# An antibody interface with ribosome-binding factor A

The target is ribosome-binding factor A from Desulfarculaceae.

Target sequence: MGARRTRRVGNLILAELAELLLRRVKDPRLEGLTLTAVDVSPDLHQAKVFYSLLDPQRQPQVEAGFAAAAPFLRRELAARLRIKTLPRLEAVFDGSIVRGLAMDELIKKARQADGESAAGQDAAPADEPDDA

Starting antibody Fv: VH: EVQLVQSGAEVKKPGSSVKVSCKASGYIFSDYYISWVRQAPGQGLEWMGEISLLFDTTYYAQKFQGRVTITADESTSTAYMELSSLRSEDTAVYYCARATQTSFKFHYWGQGTLVTVSS VL: NFMLTQPHSVSESPGKTVTISCTRSSGSIDSKFLQWYQQRPGSAPTTVIYRGSNRRSGVPDRFSGSIDSSSNSASLTISGLKTEDEADYYCQSVDLDTFSAVFGGGTKLTVL

Predicted complex (target, then binder):
Amino acid sequence: MGARRTRRVGNLILAELAELLLRRVKDPRLEGLTLTAVDVSPDLHQAKVFYSLLDPQRQPQVEAGFAAAAPFLRRELAARLRIKTLPRLEAVFDGSIVRGLAMDELIKKARQADGESAAGQDAAPADEPDDA
Amino acid sequence: EVQLVQSGAEVKKPGSSVKVSCKASGYIFSDYYISWVRQAPGQGLEWMGEISLLFDTTYYAQKFQGRVTITADESTSTAYMELSSLRSEDTAVYYCARATQTSFKFHYWGQGTLVTVSS
Amino acid sequence: NFMLTQPHSVSESPGKTVTISCTRSSGSIDSKFLQWYQQRPGSAPTTVIYRGSNRRSGVPDRFSGSIDSSSNSASLTISGLKTEDEADYYCQSVDLDTFSAVFGGGTKLTVL
């Protein structure tokens, strides 16, 4: 799968995961989590879900909570994306935040990933009014 | 603007095959799904199957498994539906519809292609 | 494997309110995968409601959608009924086991 397609799939997963974590997952270990990106392997077998936190010391709790939620998240993603092969989801701390001035960029990316809609949005939320 | 333009009406004999085309424009063809939905005269909508250009996969409704083939040509932004071993009950308007990758929403439809199967 | 059951027809006078039901036969109805389409004679269907209750852009706010989990059904409600609302209406959901779209049987709305 080419780089454009893997990036497109990553953006779809990011948008749907952000909505699922906001609306369907109530694990307190995942509170304050902000998704920043999703990198999908070319074979679609693995997806690295990058996240940020205001308190980096919470990484172990977030990763444990994400691992506990992963089976549910994979089932919901499969239905929403109509994927036969579900990528394995791995939470990865986004270290670029620790280097300072990335906060505005993270807010922008998280808002884009959420589609700025409580109703949830498709992978192209900014270019289609039907999901915004 | 998103448009789906289908090939013209066809008259076919029982036992033959038909291949309907659906040319897409106004968006990145590989980013969306194309579904095929038919409607017999006076009847409801019946989903036949779809192709995922992003994931390179196809899905067929069980009723049509073995008789329908859905393909696409990314270079021409055109999807195709071929239905074989035609019977009189296959007389219908055949629609292509674009779906978003999530939620199976069909916001954009082709104009429909009437396929008439008669002796 | 499930069906979506709609009444065959409904009718009501201009200015009144009509509700069209869509009942799922097995498995739980899920708003994330529930759409409503309007189809006028000779035309392709158009989306009016997506994801259970969201109106498509350009659809009047007198159209609304809802889900009732206890009856395992969805409803399309049209208030302030106008003669232009006369059409066939279809609900649609998804069979997650087969990745298939499933349409209801359709409802003819007559405005008398």
């Amino acid at each position: 799968m080419g780089a454009r397609r893997t990036r497109r799939v990553g953006n779809l997963i990011l948008a749907e995961l952000a909505e699922l974590l906001l609306r369907r997952v109530k694990d307190p270990r995942l509170e304050g989590l902000t998704l920043t990106a999703v990198d999908v392997s070319p074979d679609l077998h693995q997806a690295k879900v990058f996240y940020s936190l205001l308190d980096p010391q919470r990484q172990p709790q977030v990763e444990a909570g994400f691992a506990a939620a992963a089976p549910f998240l994979r089932r919901e993603l499969a239905a929403r994306l109509r994927i036969k092969t579900l990528p394995r989801l791995e939470a990865v701390f986004d270290g670029s935040i620790v280097r300072g001035l990335a906060m505005d960029e993270l807010i922008k990316k998280a808002r884009q990933a959420d589609g700025e809609s409580a109703a949830g949005q498709d992978a192209a939320p900014a270019d289609e009014p039907d999901d915004a | 603007e998103v448009q789906l333009v289908q090939s013209g009406a066809e008259v076919k004999k029982p036992g033959s095959s038909v291949k309907v085309s659906c040319k897409a424009s106004g968006y990145i063809f590989s980013d969306y799904y194309i579904s095929w939905v038919r409607q017999a005269p006076g009847q409801g909508l019946e989903w036949m199957g779809e192709i995922s250009l992003l994931f390179d996969t196809t899905y067929y409704a069980q009723k049509f498994q073995g008789r329908v083939t859905i393909t696409a040509d990314e270079s021409t932004s055109t999807a195709y539906m071929e239905l074989s071993s035609l019977r009189s009950e296959d007389t219908a308007v055949y629609y292509c519809a674009r779906a978003t990758q999530t939620s199976f929403k069909f916001h954009y439809w082709g104009q429909g292609t009437l396929v008439t199967v008669s002796s | 494997n499930f069906m979506l059951t709609q009444p065959h027809s409904v009718s009501e006078s201009p200015g009144k309110t009509v509700t069209i039901s869509c009942t799922r036969s097995s498995g739980s109805i899920d708003s994330k995968f529930l759409q409503w389409y309007q189809q006028r004679p000779g035309s392709a269907p158009t989306t009016v409601i997506y994801r259970g209750s969201n109106r498509r852009s350009g659809v009047p706010d007198r159209f609304s959608g809802s889900i009732d989990s206890s009856s395992n059904s969805a409803s399309l409600t049209i208030s302030g009924l106008k003669t232009e609302d006369e059409a066939d209406y279809y609900c649609q959901s998804v069979d997650l086991d087969t990745f298939s779209a499933v349409f209801g049987g359709g409802t003819k709305l007559t405005v008398l």

All structures and outcomes described here come from computational prediction, and none has been measured in the laboratory.

## Heavy-chain contacts with target R80 and R82

The first mutant, H:T102K, scores below the starting design. (H: and L: mark the antibody's heavy and light chains, each numbered sequentially; target residues have no prefix.) In CDR-H3, H:T102 rests against E16 and forms a backbone-to-backbone hydrogen bond with R80. Lysine might seem a natural partner for E16, but it is also long and brings a positive charge toward R80. That may be the cost, although the mutant's structure is too uncertain to tell.

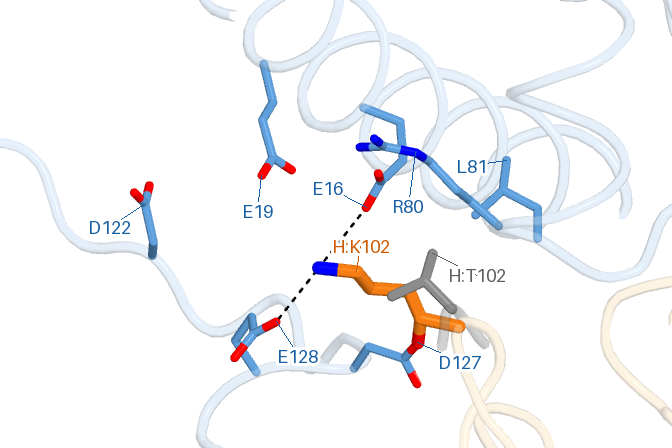
H:T102K with target residues including E16, R80 and L81, showing the old side chain in gray, the new one in orange and the target's residues in blue. The close-ups each come from a single predicted structure, whose polar contacts are dashed; the discussion ignores those that don't recur across predictions.

With H:E50K, predicted affinity decreases. The original glutamate in CDR-H2 lies against R82 and forms a salt bridge with it. The mutant cannot be placed reliably, but reversing the charge plausibly turns that attraction into repulsion.

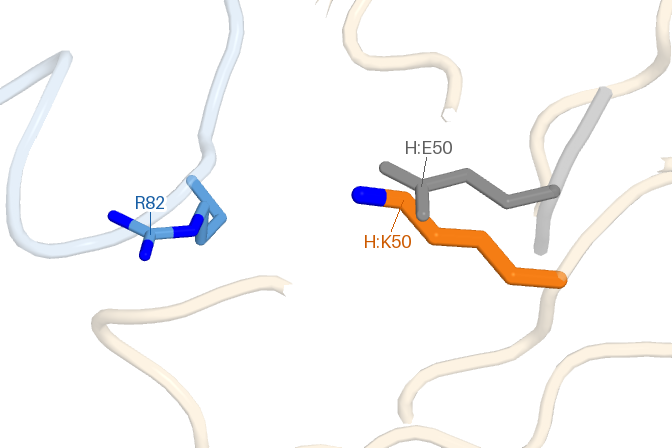
H:E50K beside target R82.

## The light-chain loops and the rim of the interface

L:S57W comes out behind the starting design in the prediction. This CDR-L2 serine has no persistent contact with the target, and the tryptophan mutant yields no dependable structure. The large ring may be hard to accommodate, but the contacts do not explain the loss.

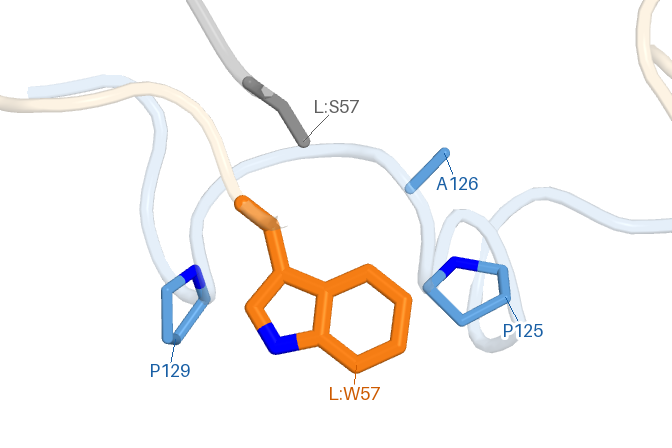
L:S57W with target P125, A126 and P129.

Computed binding goes up with L:V94Y, which becomes the best design so far. The CDR-L3 valine has no stable partner on the target, whereas tyrosine lies against R82. The antibody shifts, bringing L:F99 onto R82 as well, while H:E50 loses its close packing with R82 and L:K32 with R80. Aromatic rings suit the flat, charged end of arginine, so the new packing may contribute, though the gain could equally come from the rearrangement that follows the removal of valine.

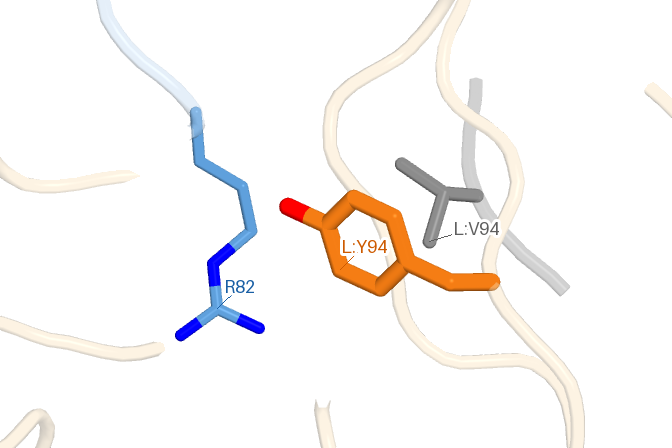
L:V94Y beside target R82.

On this new background, H:Y108N leaves predicted affinity about the same. The binding position moves, but neither tyrosine nor asparagine at this CDR-H3 site holds a lasting contact with the target. The ring therefore appears dispensable here, and the mutation is not carried forward.

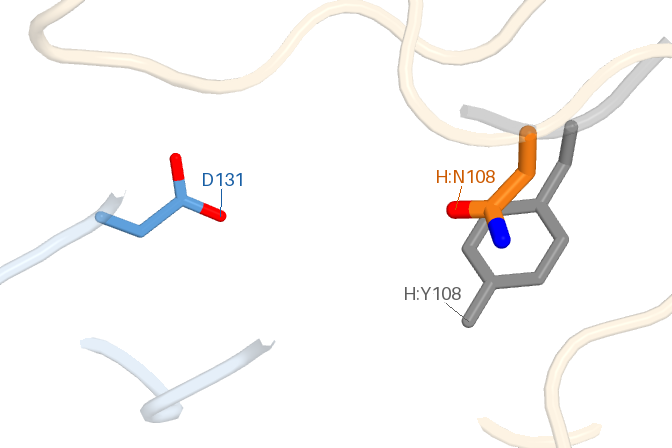
H:Y108N with target D131.

H:D31E scores below the best design so far. The CDR-H1 aspartate forms salt bridges with the helical residues R4 and R8, and it also lies against R8 and hydrogen-bonds to it through its own backbone. Glutamate keeps the charge but adds a methylene group. No trustworthy structure emerges for the mutant, yet the result suggests that the reach of the acid matters at this site.

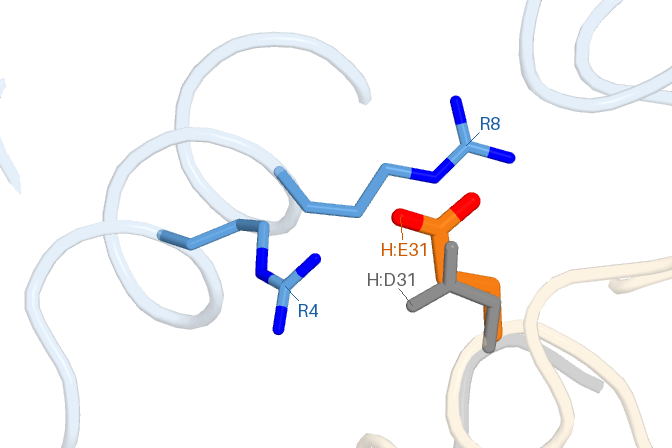
H:D31E with target R4 and R8.

L:Y94E comes out roughly level with the best design so far. Glutamate only grazes R82, where tyrosine packs against it. As the antibody shifts, H:Y108 gains a hydrogen bond to the backbone of A132, and the backbone of H:D31 loses its bond to R8. An aromatic ring is evidently not required at L:94; a negative charge near R82 may compensate, or both residues may simply fit better than valine. Tyrosine is retained.

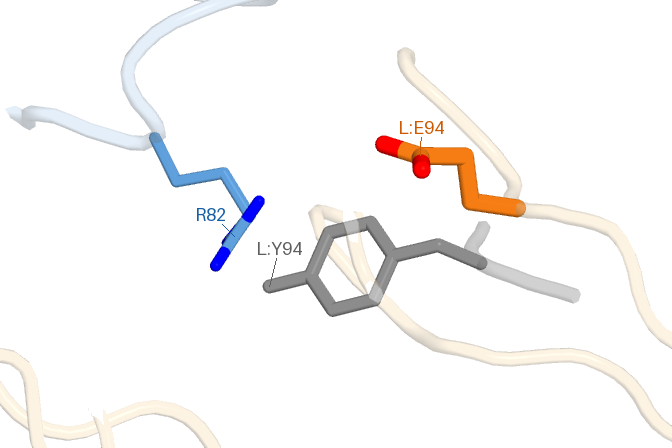
L:Y94E beside target R82.

Computed binding hardly changes with L:S57G. Serine now brushes D131 in the target's acidic tail, and glycine gives up even that contact as the complex adjusts. The side chain seems to contribute little, and the design keeps its serine.

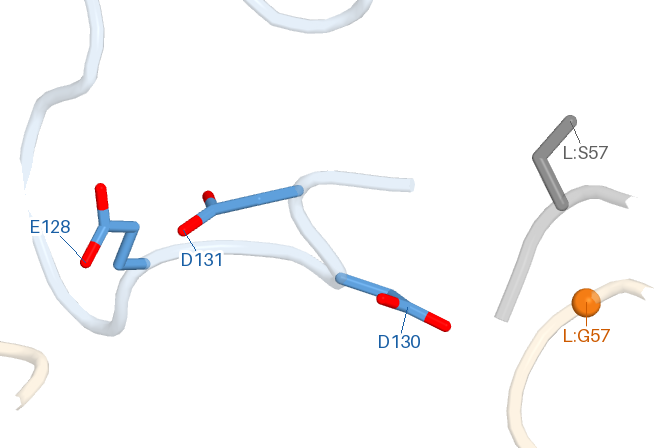
L:S57G with target E128, D130 and D131.

The charge reversal H:K105E scores about the same as the best design so far. Neither residue at this CDR-H3 position engages the target consistently, but the antibody repositions. Hydrogen bonds appear from H:S30 to R4 and from L:Y94 to R82, along with a salt bridge from L:R56 to E128, while the backbone of H:T100 loses its bond to R82. These exchanges bring no net predicted benefit, and lysine stays.

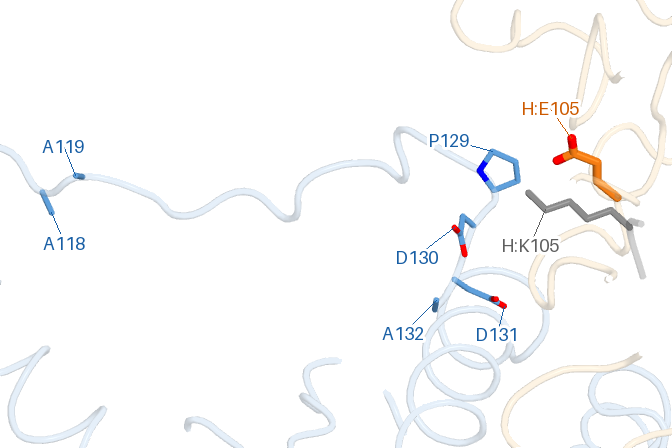
H:K105E with target residues including P129, D130, D131 and A132.

## Contacts around target E16, R80 and R82, and the tail

H:Y33R comes out far ahead in the prediction and joins L:V94Y in the best design so far. The CDR-H1 tyrosine lies against R82 and hydrogen-bonds to its backbone. Arginine keeps the packing but bonds to the backbone of L81, despite placing a positive charge close to R82. In the shifted complex, H:E50 packs against R82 again, H:F55 meets L12 and H:T102 hydrogen-bonds to E16, while H:Y59 loses its packing with K84.

Arginine is a good donor to backbone carbonyls, and arginine side chains can stack when a nearby acid offsets their charge. H:E50 may play that part, although the gain cannot be assigned to any single contact.

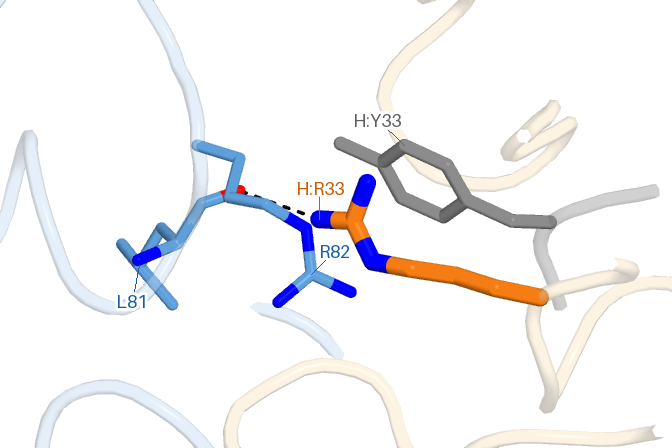
H:Y33R with target L81 and R82.

Predicted affinity is essentially unchanged by L:K32H. The CDR-L1 lysine forms a salt bridge with E16 and lies against E19 and R80, close to the like charge of R80. Histidine keeps only the packing with R80, so the loss of attraction may be balanced by relief from repulsion. Elsewhere, H:F55 reaches L44, L:F33 reaches R80 and L:Y94 reaches A79, while H:E50 packs less closely with R82. The mutation is not kept.

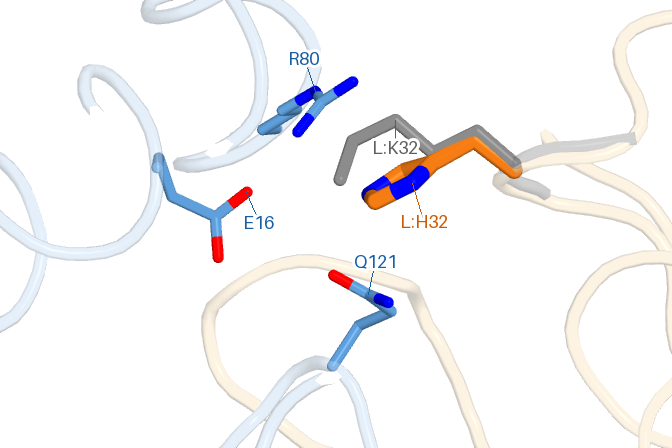
L:K32H with target E16, R80 and Q121, the previous antibody superimposed on the new pose.

L:S57I scores on a par with the best design so far and is also left out. Serine's marginal contact with D131 disappears, and isoleucine finds no regular partner. With serine, glycine and isoleucine all tolerated, the earlier loss may reflect tryptophan's particular bulk, though it arises on a different background.

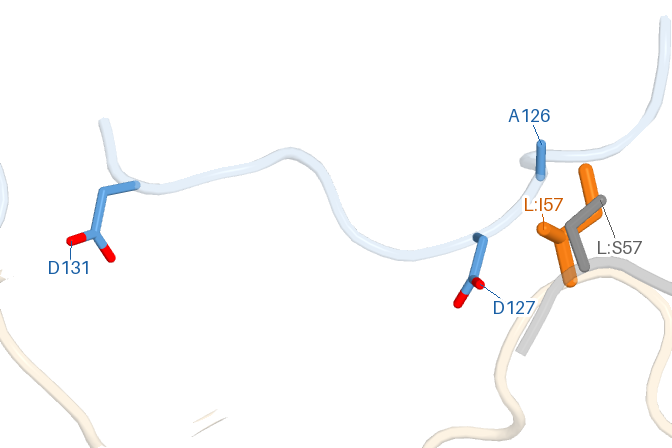
L:S57I with target A126, D127 and D131.

With L:K32Y, predicted affinity increases, and the mutation is added to the best design so far. Tyrosine replaces the salt bridge to E16 with a hydrogen bond and lies against both E16 and R80. The backbone of H:T102 gains a bond to R82, L:F33 meets R82 and L:F99 meets I83. In exchange, H:E50 loses its packing with R82, H:F55 leaves L12, and H:Y59 loses its bond to the R82 backbone. A likely reading is that tyrosine engages E16, which histidine does not, without the charge that lysine brings near R80.

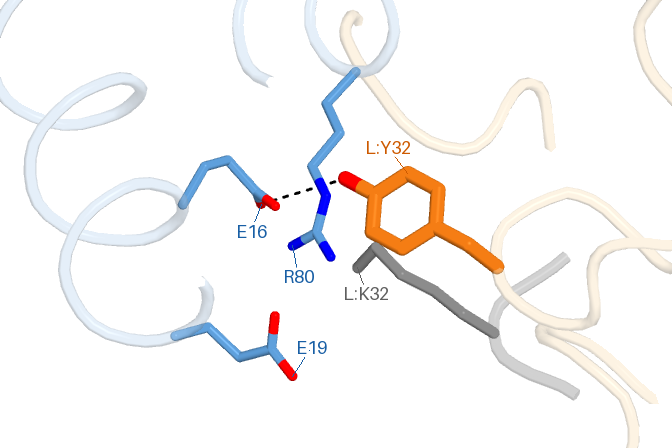
L:K32Y with target E16, E19 and R80.

Computed binding goes down with L:Y32E, so tyrosine remains. Glutamate forms a salt bridge with R80 but gives up tyrosine's hydrogen bond and packing, and it sits near the like-charged E19. The H:E50, H:F55 and H:Y59 contacts lost with L:K32Y return, while H:T102 and L:F33 disengage from R82 and L:F99 from K84. Because this patch mixes acids with a base, either charge at L:32 probably meets repulsion as well as attraction.

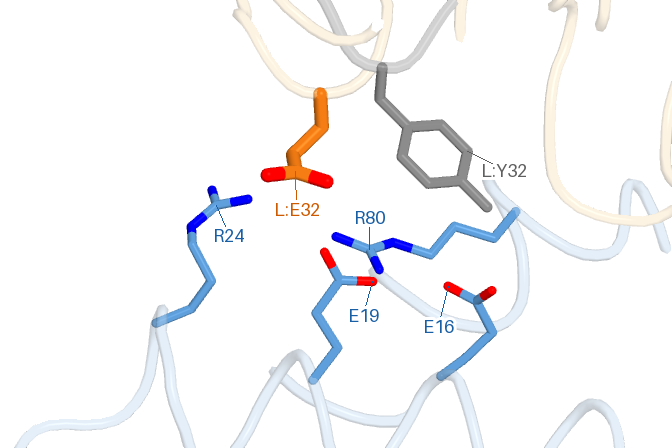
L:Y32E with target E16, E19, R24 and R80.

## The interface as a whole

The best design overall is H:Y33R/L:K32Y/L:V94Y. It scores far above the starting design, and its interface is predicted with confidence.

Final antibody Fv: VH: EVQLVQSGAEVKKPGSSVKVSCKASGYIFSDYRISWVRQAPGQGLEWMGEISLLFDTTYYAQKFQGRVTITADESTSTAYMELSSLRSEDTAVYYCARATQTSFKFHYWGQGTLVTVSS VL: NFMLTQPHSVSESPGKTVTISCTRSSGSIDSYFLQWYQQRPGSAPTTVIYRGSNRRSGVPDRFSGSIDSSSNSASLTISGLKTEDEADYYCQSYDLDTFSAVFGGGTKLTVL

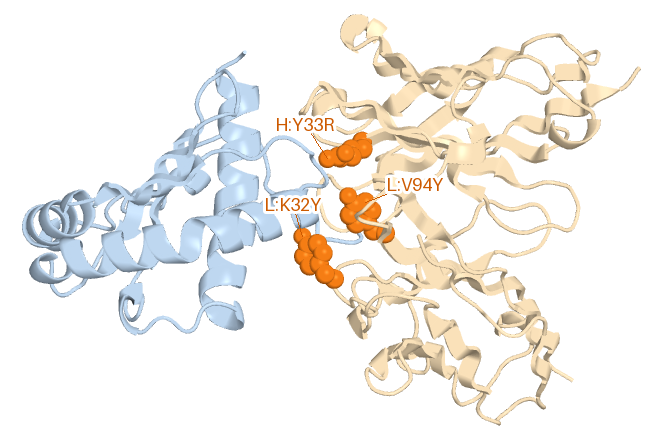
The final complex, with the target in pale blue, the antibody in pale orange and the side chains of H:Y33R/L:K32Y/L:V94Y as orange spheres.

The predictions favor a binder that surrounds R82. This means an acid at H:50 to pair with its charge and arginine at H:33 to bond with the adjacent L81 backbone. H:F104, L:F33, L:Y94 and L:F99 supply aromatic packing around it, although glutamate serves about as well as tyrosine at L:94. Between E16 and R80, the preferred residue at L:32 is tyrosine, which is neutral and can both pack and hydrogen-bond. R4 and R8 are better served by a short aspartate at H:31, while H:L54 and H:F55, which no mutant tests, cover the hydrophobic surface around V9.

The predictions disfavor lysine at H:50 or H:102, a longer acid at H:31, a charged residue in place of tyrosine at L:32, and tryptophan at L:57. The mutations near the acidic tail, at H:105, H:108 and L:57, offer no computed advantage. Every predicted gain comes from side chains that meet E16 or the stretch from R80 to R82.